# Reading a nanobody interface with a DUF2089 protein

The target is a DUF2089 domain-containing protein from the Terrabacteria group: MKSDWIFNLDDNEIAFIKQFILSSGSLKSMANYYDSSYHIIRNNLNQLIEKVKLMEVDEDPYVKFIKSLALQDKYDYETTKKLIDKYNERRQANE

The starting nanobody: QVQLVESGGGVVQPGRSLRLSCAASGFFVIIKTSGWYRQAPGKQRELVASISEYDGSTYYADSVKGRFTISRDNSKNTMYLQMNSLKPEDTAVYYCAKLVQYFGGPTYYVWGQGTQVTVSS

In silico complex, binder last:
């Protein structure tokens, strides 16, 4: 399957991933490369992880719709998570 | 896109205090330095205070040392400038700015729109 998640990433995010691979997954090495700190690089990785999680493909159509709005910057990721969690709670209560 | 929004400006009497806030949003970049600049009418924009995101070191212009304090709350992506013992010569538009770097590209400044601070009797 072609991965739709990678085509939703911009060049800056792809550059992060490339350098992560070149550093053999060492955030300390990445921090040295960018003259930055481990904490800053860790936070950037966590943001990217959360964005990739929103691009999971085998989901309820309503959940996919909400995530698509977040990818268009209509909602932040925290708000998107709250909307999805509330929807899932209602569905589970009705089943 | 990094966006910076200042708030907290206003008109105050000499000797009073103000606290400026700078909320940052929409960024996937390395932030190198965060700071406050000001520009009085007819003058060049000048650095007032900055904080290094690398080691937390701070800088203050001589004109504000001991009166102004820069701080940040990373949980809210917000930077502050506490301005005590304000003087008429502190009257200016205050800008927050961040020096940022793309992971595969250049380093550049992002600027807010500015907030007016007026110190007058």
């Amino acid at each position: 399957m072609k991965s739709d998640w990678i085509f939703n990433l911009d060049d800056n995010e792809i550059a992060f991933i490339k350098q992560f691979i070149l550093s053999s997954g060492s955030l300390k090495s990445m921090a040295n490369y960018y003259d930055s700190s481990y904490h800053i690089i860790r936070n950037n990785l966590n943001q990217l992880i959360e964005k990739v999680k929103l691009m999971e493909v085998d989901e309820d159509p309503y959940v996919k719709f909400i995530k698509s709005l977040a990818l268009q910057d209509k909602y932040d990721y925290e708000t998107t998570k709250k909307l999805i969690d509330k929807y899932n709670e209602r569905r589970q209560a009705n089943e | 896109q990094v966006q910076l929004v200042e708030s907290g400006g206003g008109v105050v009497q000499p000797g009073r205090s103000l606290r400026l806030s700078c909320a940052a949003s929409g960024f996937f970049v390395i932030i190198k330095t965060s700071g406050w600049y000001r520009q009085a009418p007819g003058k060049q924009r000048e650095l007032v205070a900055s904080i290094s995101e690398y080691d937390g070191s701070t800088y203050y212009a001589d004109s504000v040392k001991g009166r102004f304090t820069i701080s940040r709350d990373n949980s809210k992506n917000t930077m502050y400038l506490q301005m005590n013992s304000l003087k008429p010569e502190d009257t200016a538009v205050y800008y927050c700015a961040k020096l940022v770097q793309y992971f595969g590209g250049p380093t550049y400044y992002v600027w807010g729109q500015g907030t007016q601070v007026t110190v007058s009797s």

The site combines a helical surface, including target Asn12, Phe16, Tyr34 and Asn44, with a polar loop from target Asp35 to Ser37. Numbering is sequential along each chain, not by an antibody scheme. All structures and binding outcomes here come from computer prediction rather than experiment. Each mutant is built on and compared with the current lead, initially the starting nanobody.

## The three CDR loops

The first mutant pairs Ile30→Ser in CDR1 with Phe103→Asn in CDR3, and predicted binding is far weaker. Both original side chains rest against target Tyr34, and Phe103 also reaches target Ala15, Phe16 and Asn44. Small polar replacements probably cover this largely hydrophobic patch poorly, but the mutant cannot be placed reliably.

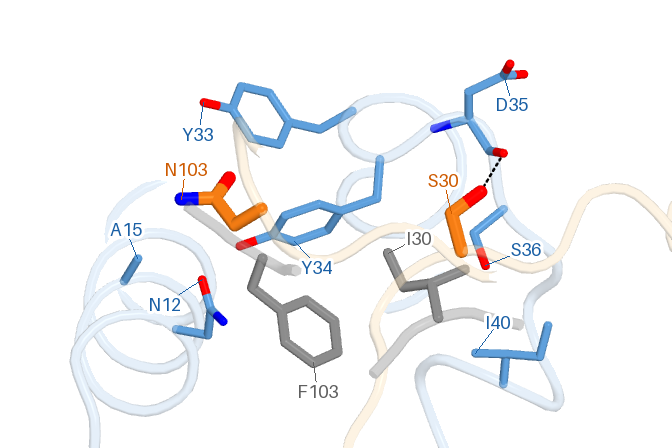
Phe103→Asn and Ile30→Ser, with old side chains gray, new ones orange and target residues, including Asn12, Ala15 and Tyr34, blue. Each close-up shows one of several predicted models, with close polar atoms joined by dashes; the discussion ignores those that don't recur across predictions.

Tyr54→Lys in CDR2 is predicted to stabilize the complex. The tyrosine only leans on target Ser36, whereas lysine keeps that contact and forms a salt bridge with target Asp35. A flexible polar side chain seems to suit this acidic loop. This mutant becomes the current lead.

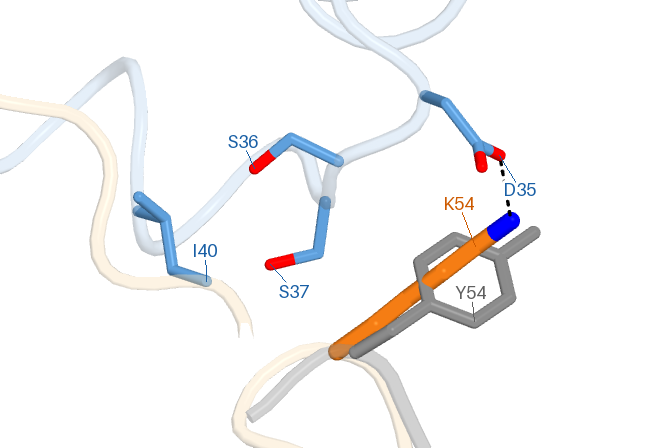
Tyr54→Lys beside target Asp35, Ser36, Ser37 and Ile40.

Phe28→Ala in CDR1 with Tyr102→Gly in CDR3 is computed to be highly unfavorable. Binder Phe28 spans target Asn12, Glu13, Phe16, Asn44 and Leu48, while Tyr102 meets target Asn12. Removing both rings presumably sacrifices too much surface, and no trustworthy arrangement emerges.

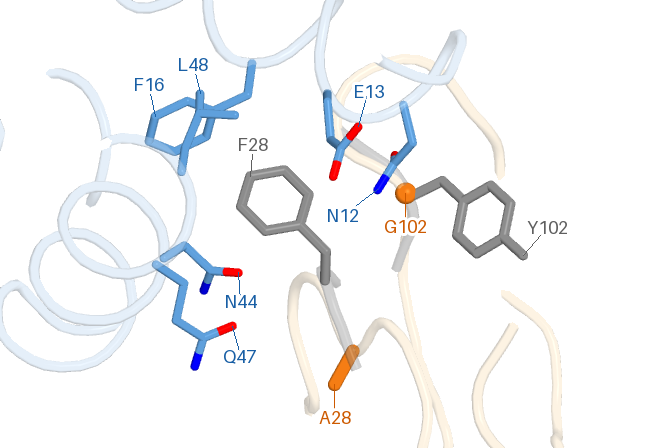
Phe28→Ala and Tyr102→Gly near target Asn12, Phe16 and Leu48.

Glu53→Tyr in CDR2 with Phe103→Ile is predicted to destabilize the complex severely. Binder Glu53 only grazes target Ile40, so the well-packed Phe103 ring looks like the costlier loss. Without a dependable structure, though, the added bulk at 53 remains a suspect too.

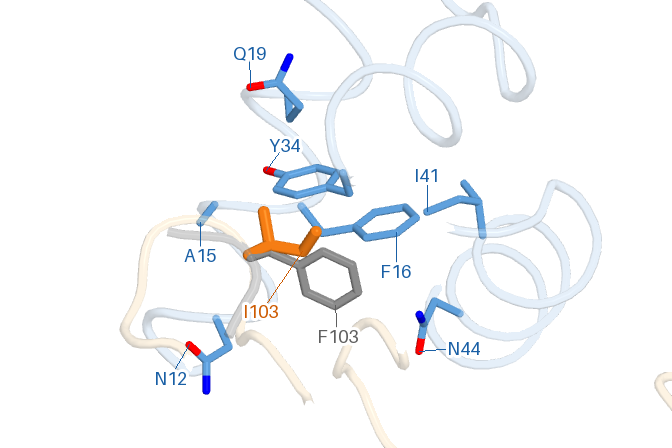
Phe103→Ile among target Ala15, Phe16, Tyr34 and Asn44.

## The helical surface

With Phe28→Leu alone, predicted binding is weaker. Leucine keeps the backbone hydrogen bond to target Asn12 but no longer packs against that residue or target Phe16, suggesting that it covers the site less fully. Binder Lys32 also loses its hydrogen bond to the backbone of target Asp35.

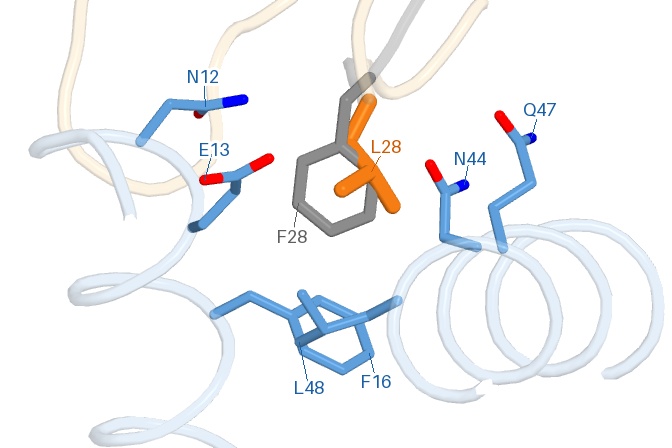
Phe28→Leu facing target Asn12, Glu13, Phe16 and Leu48.

Combining Phe28→Leu with Gly104→Tyr in CDR3 is predicted to be harmless. Leucine makes the same reduced contacts, but Tyr104 now lies against target Asn12, which glycine hardly reaches. Comparison with leucine alone suggests that the tyrosine makes up the deficit. Neither change is kept.

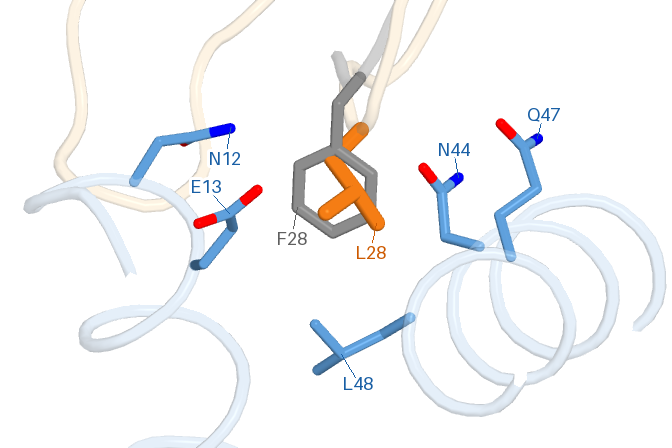
Phe28→Leu near target Asn12, Glu13 and Leu48, with the old binder superimposed on the new pose.

Ile30→Trp with Phe103→Tyr makes predicted binding much weaker. Both positions originally touch target Tyr34, so enlarging them together may crowd it. The modelled placement is too uncertain to confirm that, and the pair does not separate the two effects.

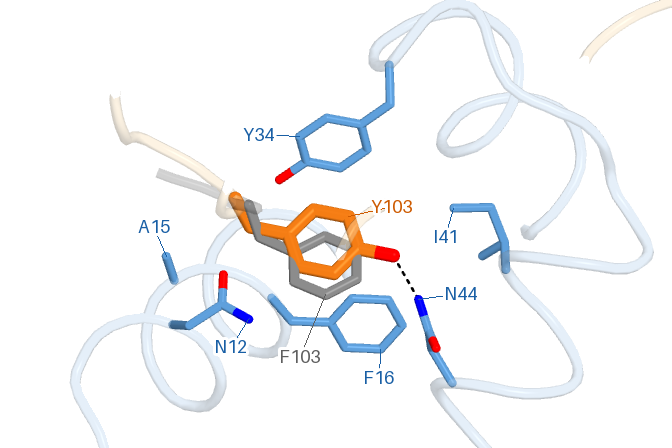
Phe103→Tyr alongside target Phe16, Tyr34, Ile41 and Asn44.

## CDR2 and the target's Asp35 loop

Ser52→Arg with Tyr102→Asp is computed to be favorable. Serine has no consistent partner, whereas arginine forms a salt bridge with target Asp35. Asp102 largely withdraws from target Asn12. Nearby, binder Ile31 gains a backbone hydrogen bond to target Ser36 and packing against target Ile40, and binder Glu53 hydrogen bonds to target Ser37, although binder Lys32 releases the Asp35 backbone. Arginine is the likelier contributor, and both changes enter the current lead.

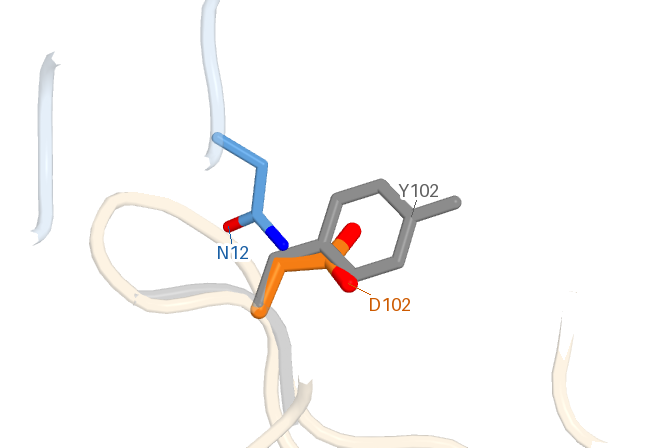
Tyr102→Asp next to target Asn12.

Ile31→Val in CDR1 with the reversion Arg52→Ser is predicted to be harmful. The arginine's salt bridge disappears, the shorter valine scarcely reaches target Ile40, and the bond to target Ser36 is gone. Binder Glu53 also loses its hold on target Ser37 and Ile40. Binder Lys32 regains its backbone partner, evidently without compensating.

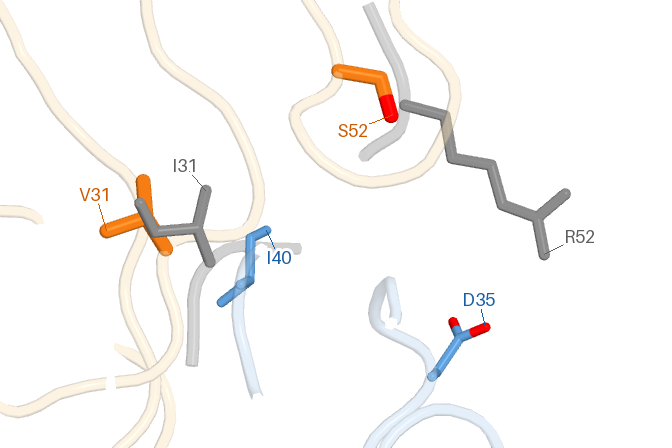
Ile31→Val and Arg52→Ser with target Asp35 and Ile40.

Arg52→His by itself weakens predicted binding. Histidine, shorter and mostly uncharged at neutral pH, merely brushes target Asp35 where arginine makes a salt bridge. This isolates the arginine's value, which probably lies in its reach and charge.

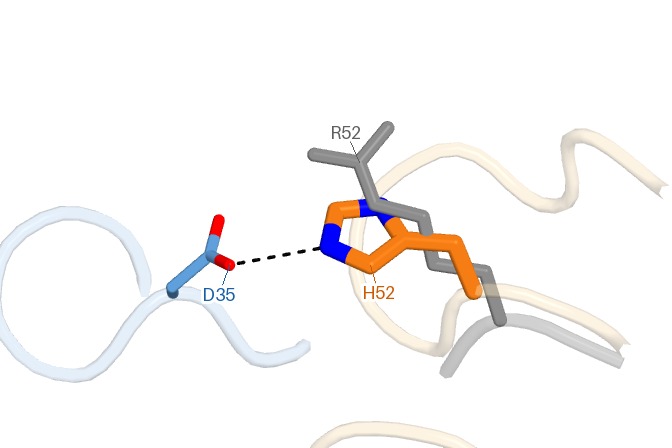
Arg52→His opposite target Asp35.

## CDR3 and target Asn12

Asp102→Glu with Phe103→His leaves predicted binding essentially unchanged. Either acid at 102 only skims target Asn12. Histidine preserves the phenylalanine's packing and its backbone bonds to target Asn12 and Tyr34, and adds hydrogen bonds to target Asn12 and Asn44. The cost of burying a more polar ring may cancel that gain. The current lead stands.

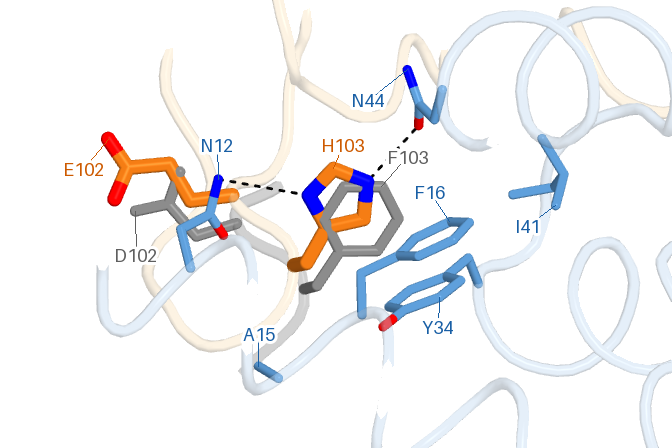
Phe103→His and Asp102→Glu near target Asn12, Tyr34 and Asn44.

Phe103→Leu with Gly104→Ile is predicted to destabilize the complex. Leucine gives up target Ala15 and Asn44 and the backbone bond to target Tyr34. Ile104 reaches target Asp11 and bonds through its backbone to target Asn12, while binder Phe28 loses its own bond there. A branched side chain may fill the space at 103 less well than a flat ring, though Ile104 could share the blame.

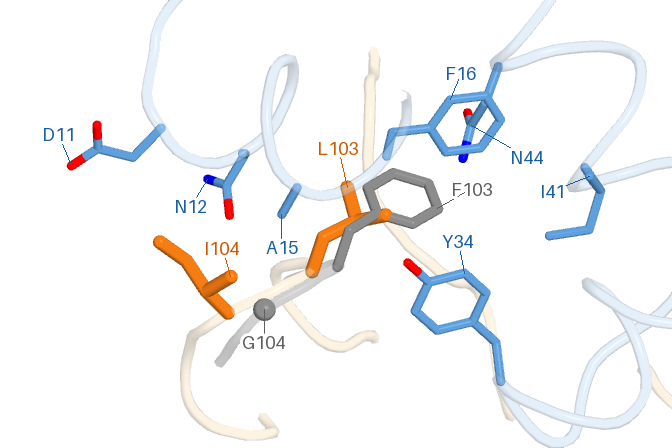
Phe103→Leu and Gly104→Ile beside target Asp11, Asn12, Phe16 and Tyr34.

## Around target Ser36 and Ile40

Arg52→Lys with Glu53→Met is computed to be unfavorable. Lysine keeps the positive charge yet finds no lasting contact, so charge alone seems insufficient here. Methionine loses the glutamate's hydrogen bond to target Ser37 and sits only loosely against that residue and target Ile40.

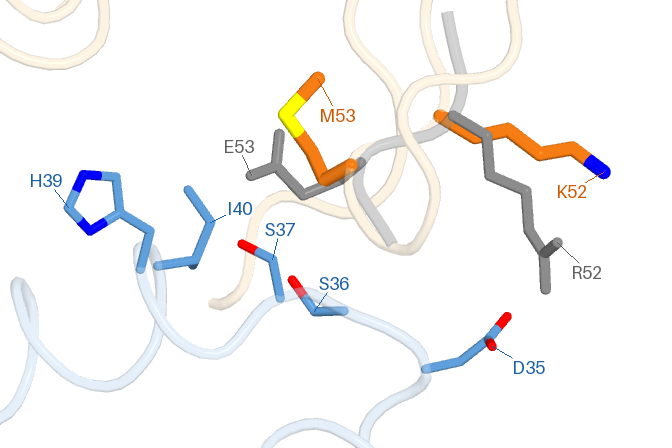
Glu53→Met and Arg52→Lys along target Asp35, Ser37 and Ile40.

Predicted binding is also weaker for Ile30→Leu with Asp102→Ala. Leucine retains target Tyr34 and adds Ser36, while position 102 stays marginal. However, binder Ile31 loses target Ser36 and Ile40, and the Arg52 salt bridge breaks. The altered branching at 30 may nudge these neighbors out of position.

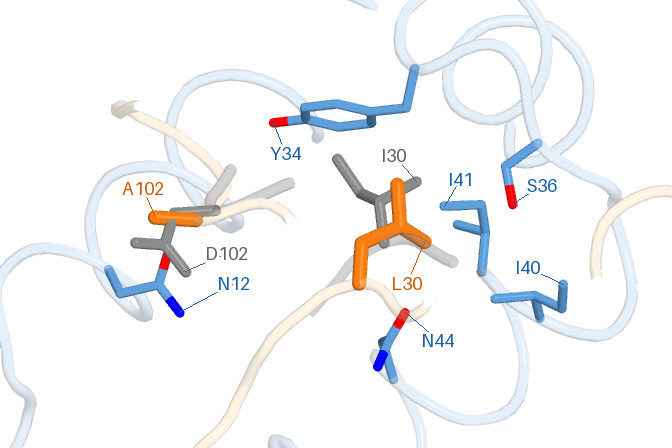
Ile30→Leu and Asp102→Ala with target Asn12, Tyr34, Ser36 and Ile40.

## From target Phe16 to the polar loop

Phe28→Thr with Phe103→Val is predicted to be very harmful. Both rings normally contact target Phe16 and Asn44, and short, beta-branched replacements probably cannot span that surface. No reliable binding arrangement is found.

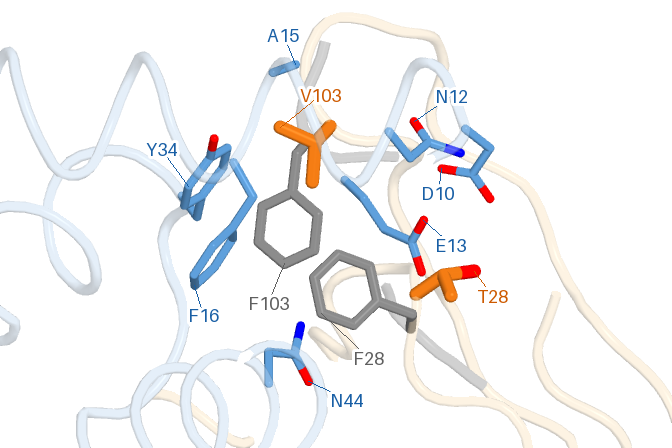
Phe103→Val and Phe28→Thr around target Asn12, Phe16, Tyr34 and Asn44.

Phe28→Tyr is computed to be roughly neutral. Of the phenylalanine's partners, tyrosine retains only target Gln47. Binder Lys54 also loses target Asp35, and framework Asn74 loses target His39. Meanwhile binder Ile30 settles against target Phe16, Ile40 and Ile41, which may offset those losses. The change is not carried forward.

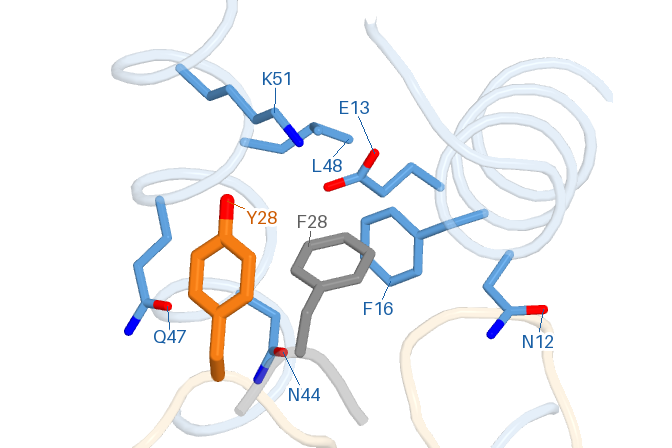
Phe28→Tyr near target Asn12, Phe16, Gln47 and Leu48.

Lys54→Gln makes little difference to predicted binding. Glutamine still lies against target Asp35 and Ser36, but without the salt bridge. The charge at 54 thus appears dispensable, perhaps because binder Arg52 already pairs with that aspartate. Lysine stays in the current lead.

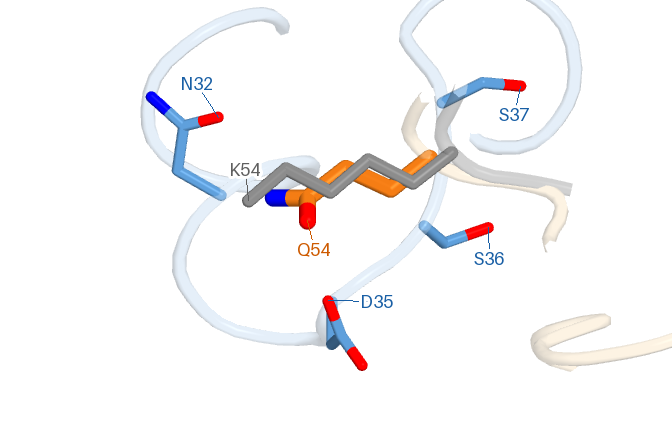
Lys54→Gln beside target Asn32, Asp35, Ser36 and Ser37.

With Asp102→Arg and Phe103→Tyr, predicted binding is stronger. Arginine rests against target Asn12, which aspartate hardly meets. Tyrosine preserves the phenylalanine's contacts, extends its packing to target Asn12 and Ile41, and hydrogen bonds to target Asn44. Either change could be responsible, and both are kept. The earlier Ile30→Trp pairing may therefore have suffered from its tryptophan, although the background also differs.

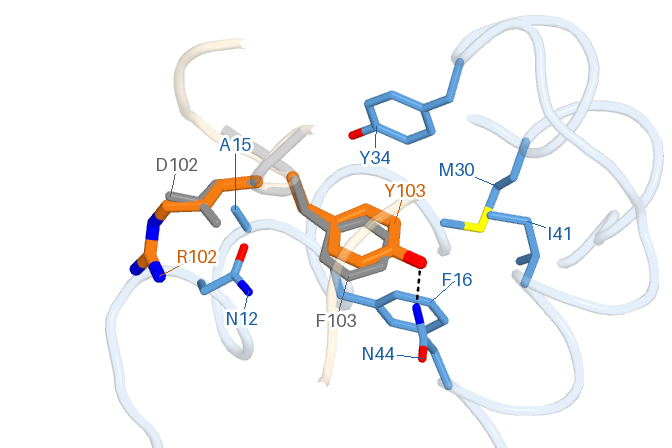
Phe103→Tyr and Asp102→Arg among target Asn12, Phe16, Tyr34, Ile41 and Asn44.

## The whole interface

The best design carries Ser52→Arg, Tyr54→Lys, Tyr102→Arg and Phe103→Tyr. Its interface is confidently modelled, and predicted binding is far stronger than at the start.

Its sequence: QVQLVESGGGVVQPGRSLRLSCAASGFFVIIKTSGWYRQAPGKQRELVASIREKDGSTYYADSVKGRFTISRDNSKNTMYLQMNSLKPEDTAVYYCAKLVQRYGGPTYYVWGQGTQVTVSS

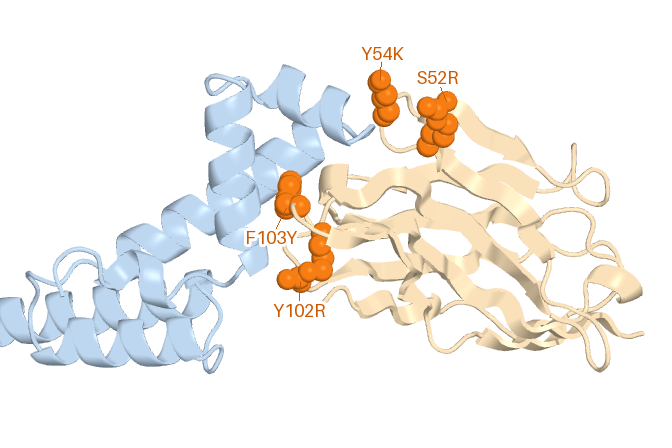
The final complex, with the target pale blue, the binder pale orange and side chains that differ from the start as orange spheres.

The predictions favor aromatic rings at binder positions 28 and 103, covering the surface around target Phe16 and Asn44. Phenylalanine or tyrosine serves at 28. At 103, tyrosine alongside Arg102 does best, and histidine alongside Glu102 is tolerated. Along the target loop, they favor Arg52 reaching target Asp35, Glu53 bonding to target Ser37, and a flexible polar residue such as lysine or glutamine at 54. Isoleucines at binder 30 and 31 supply packing against target Tyr34 and Ile40.

The predictions argue against replacing Arg52 and against small or aliphatic residues at the aromatic positions, with Leu28 tolerated only in the company of Tyr104. Changes at binder 30, 31 and 53 also look risky, though each is seen only as part of a pair.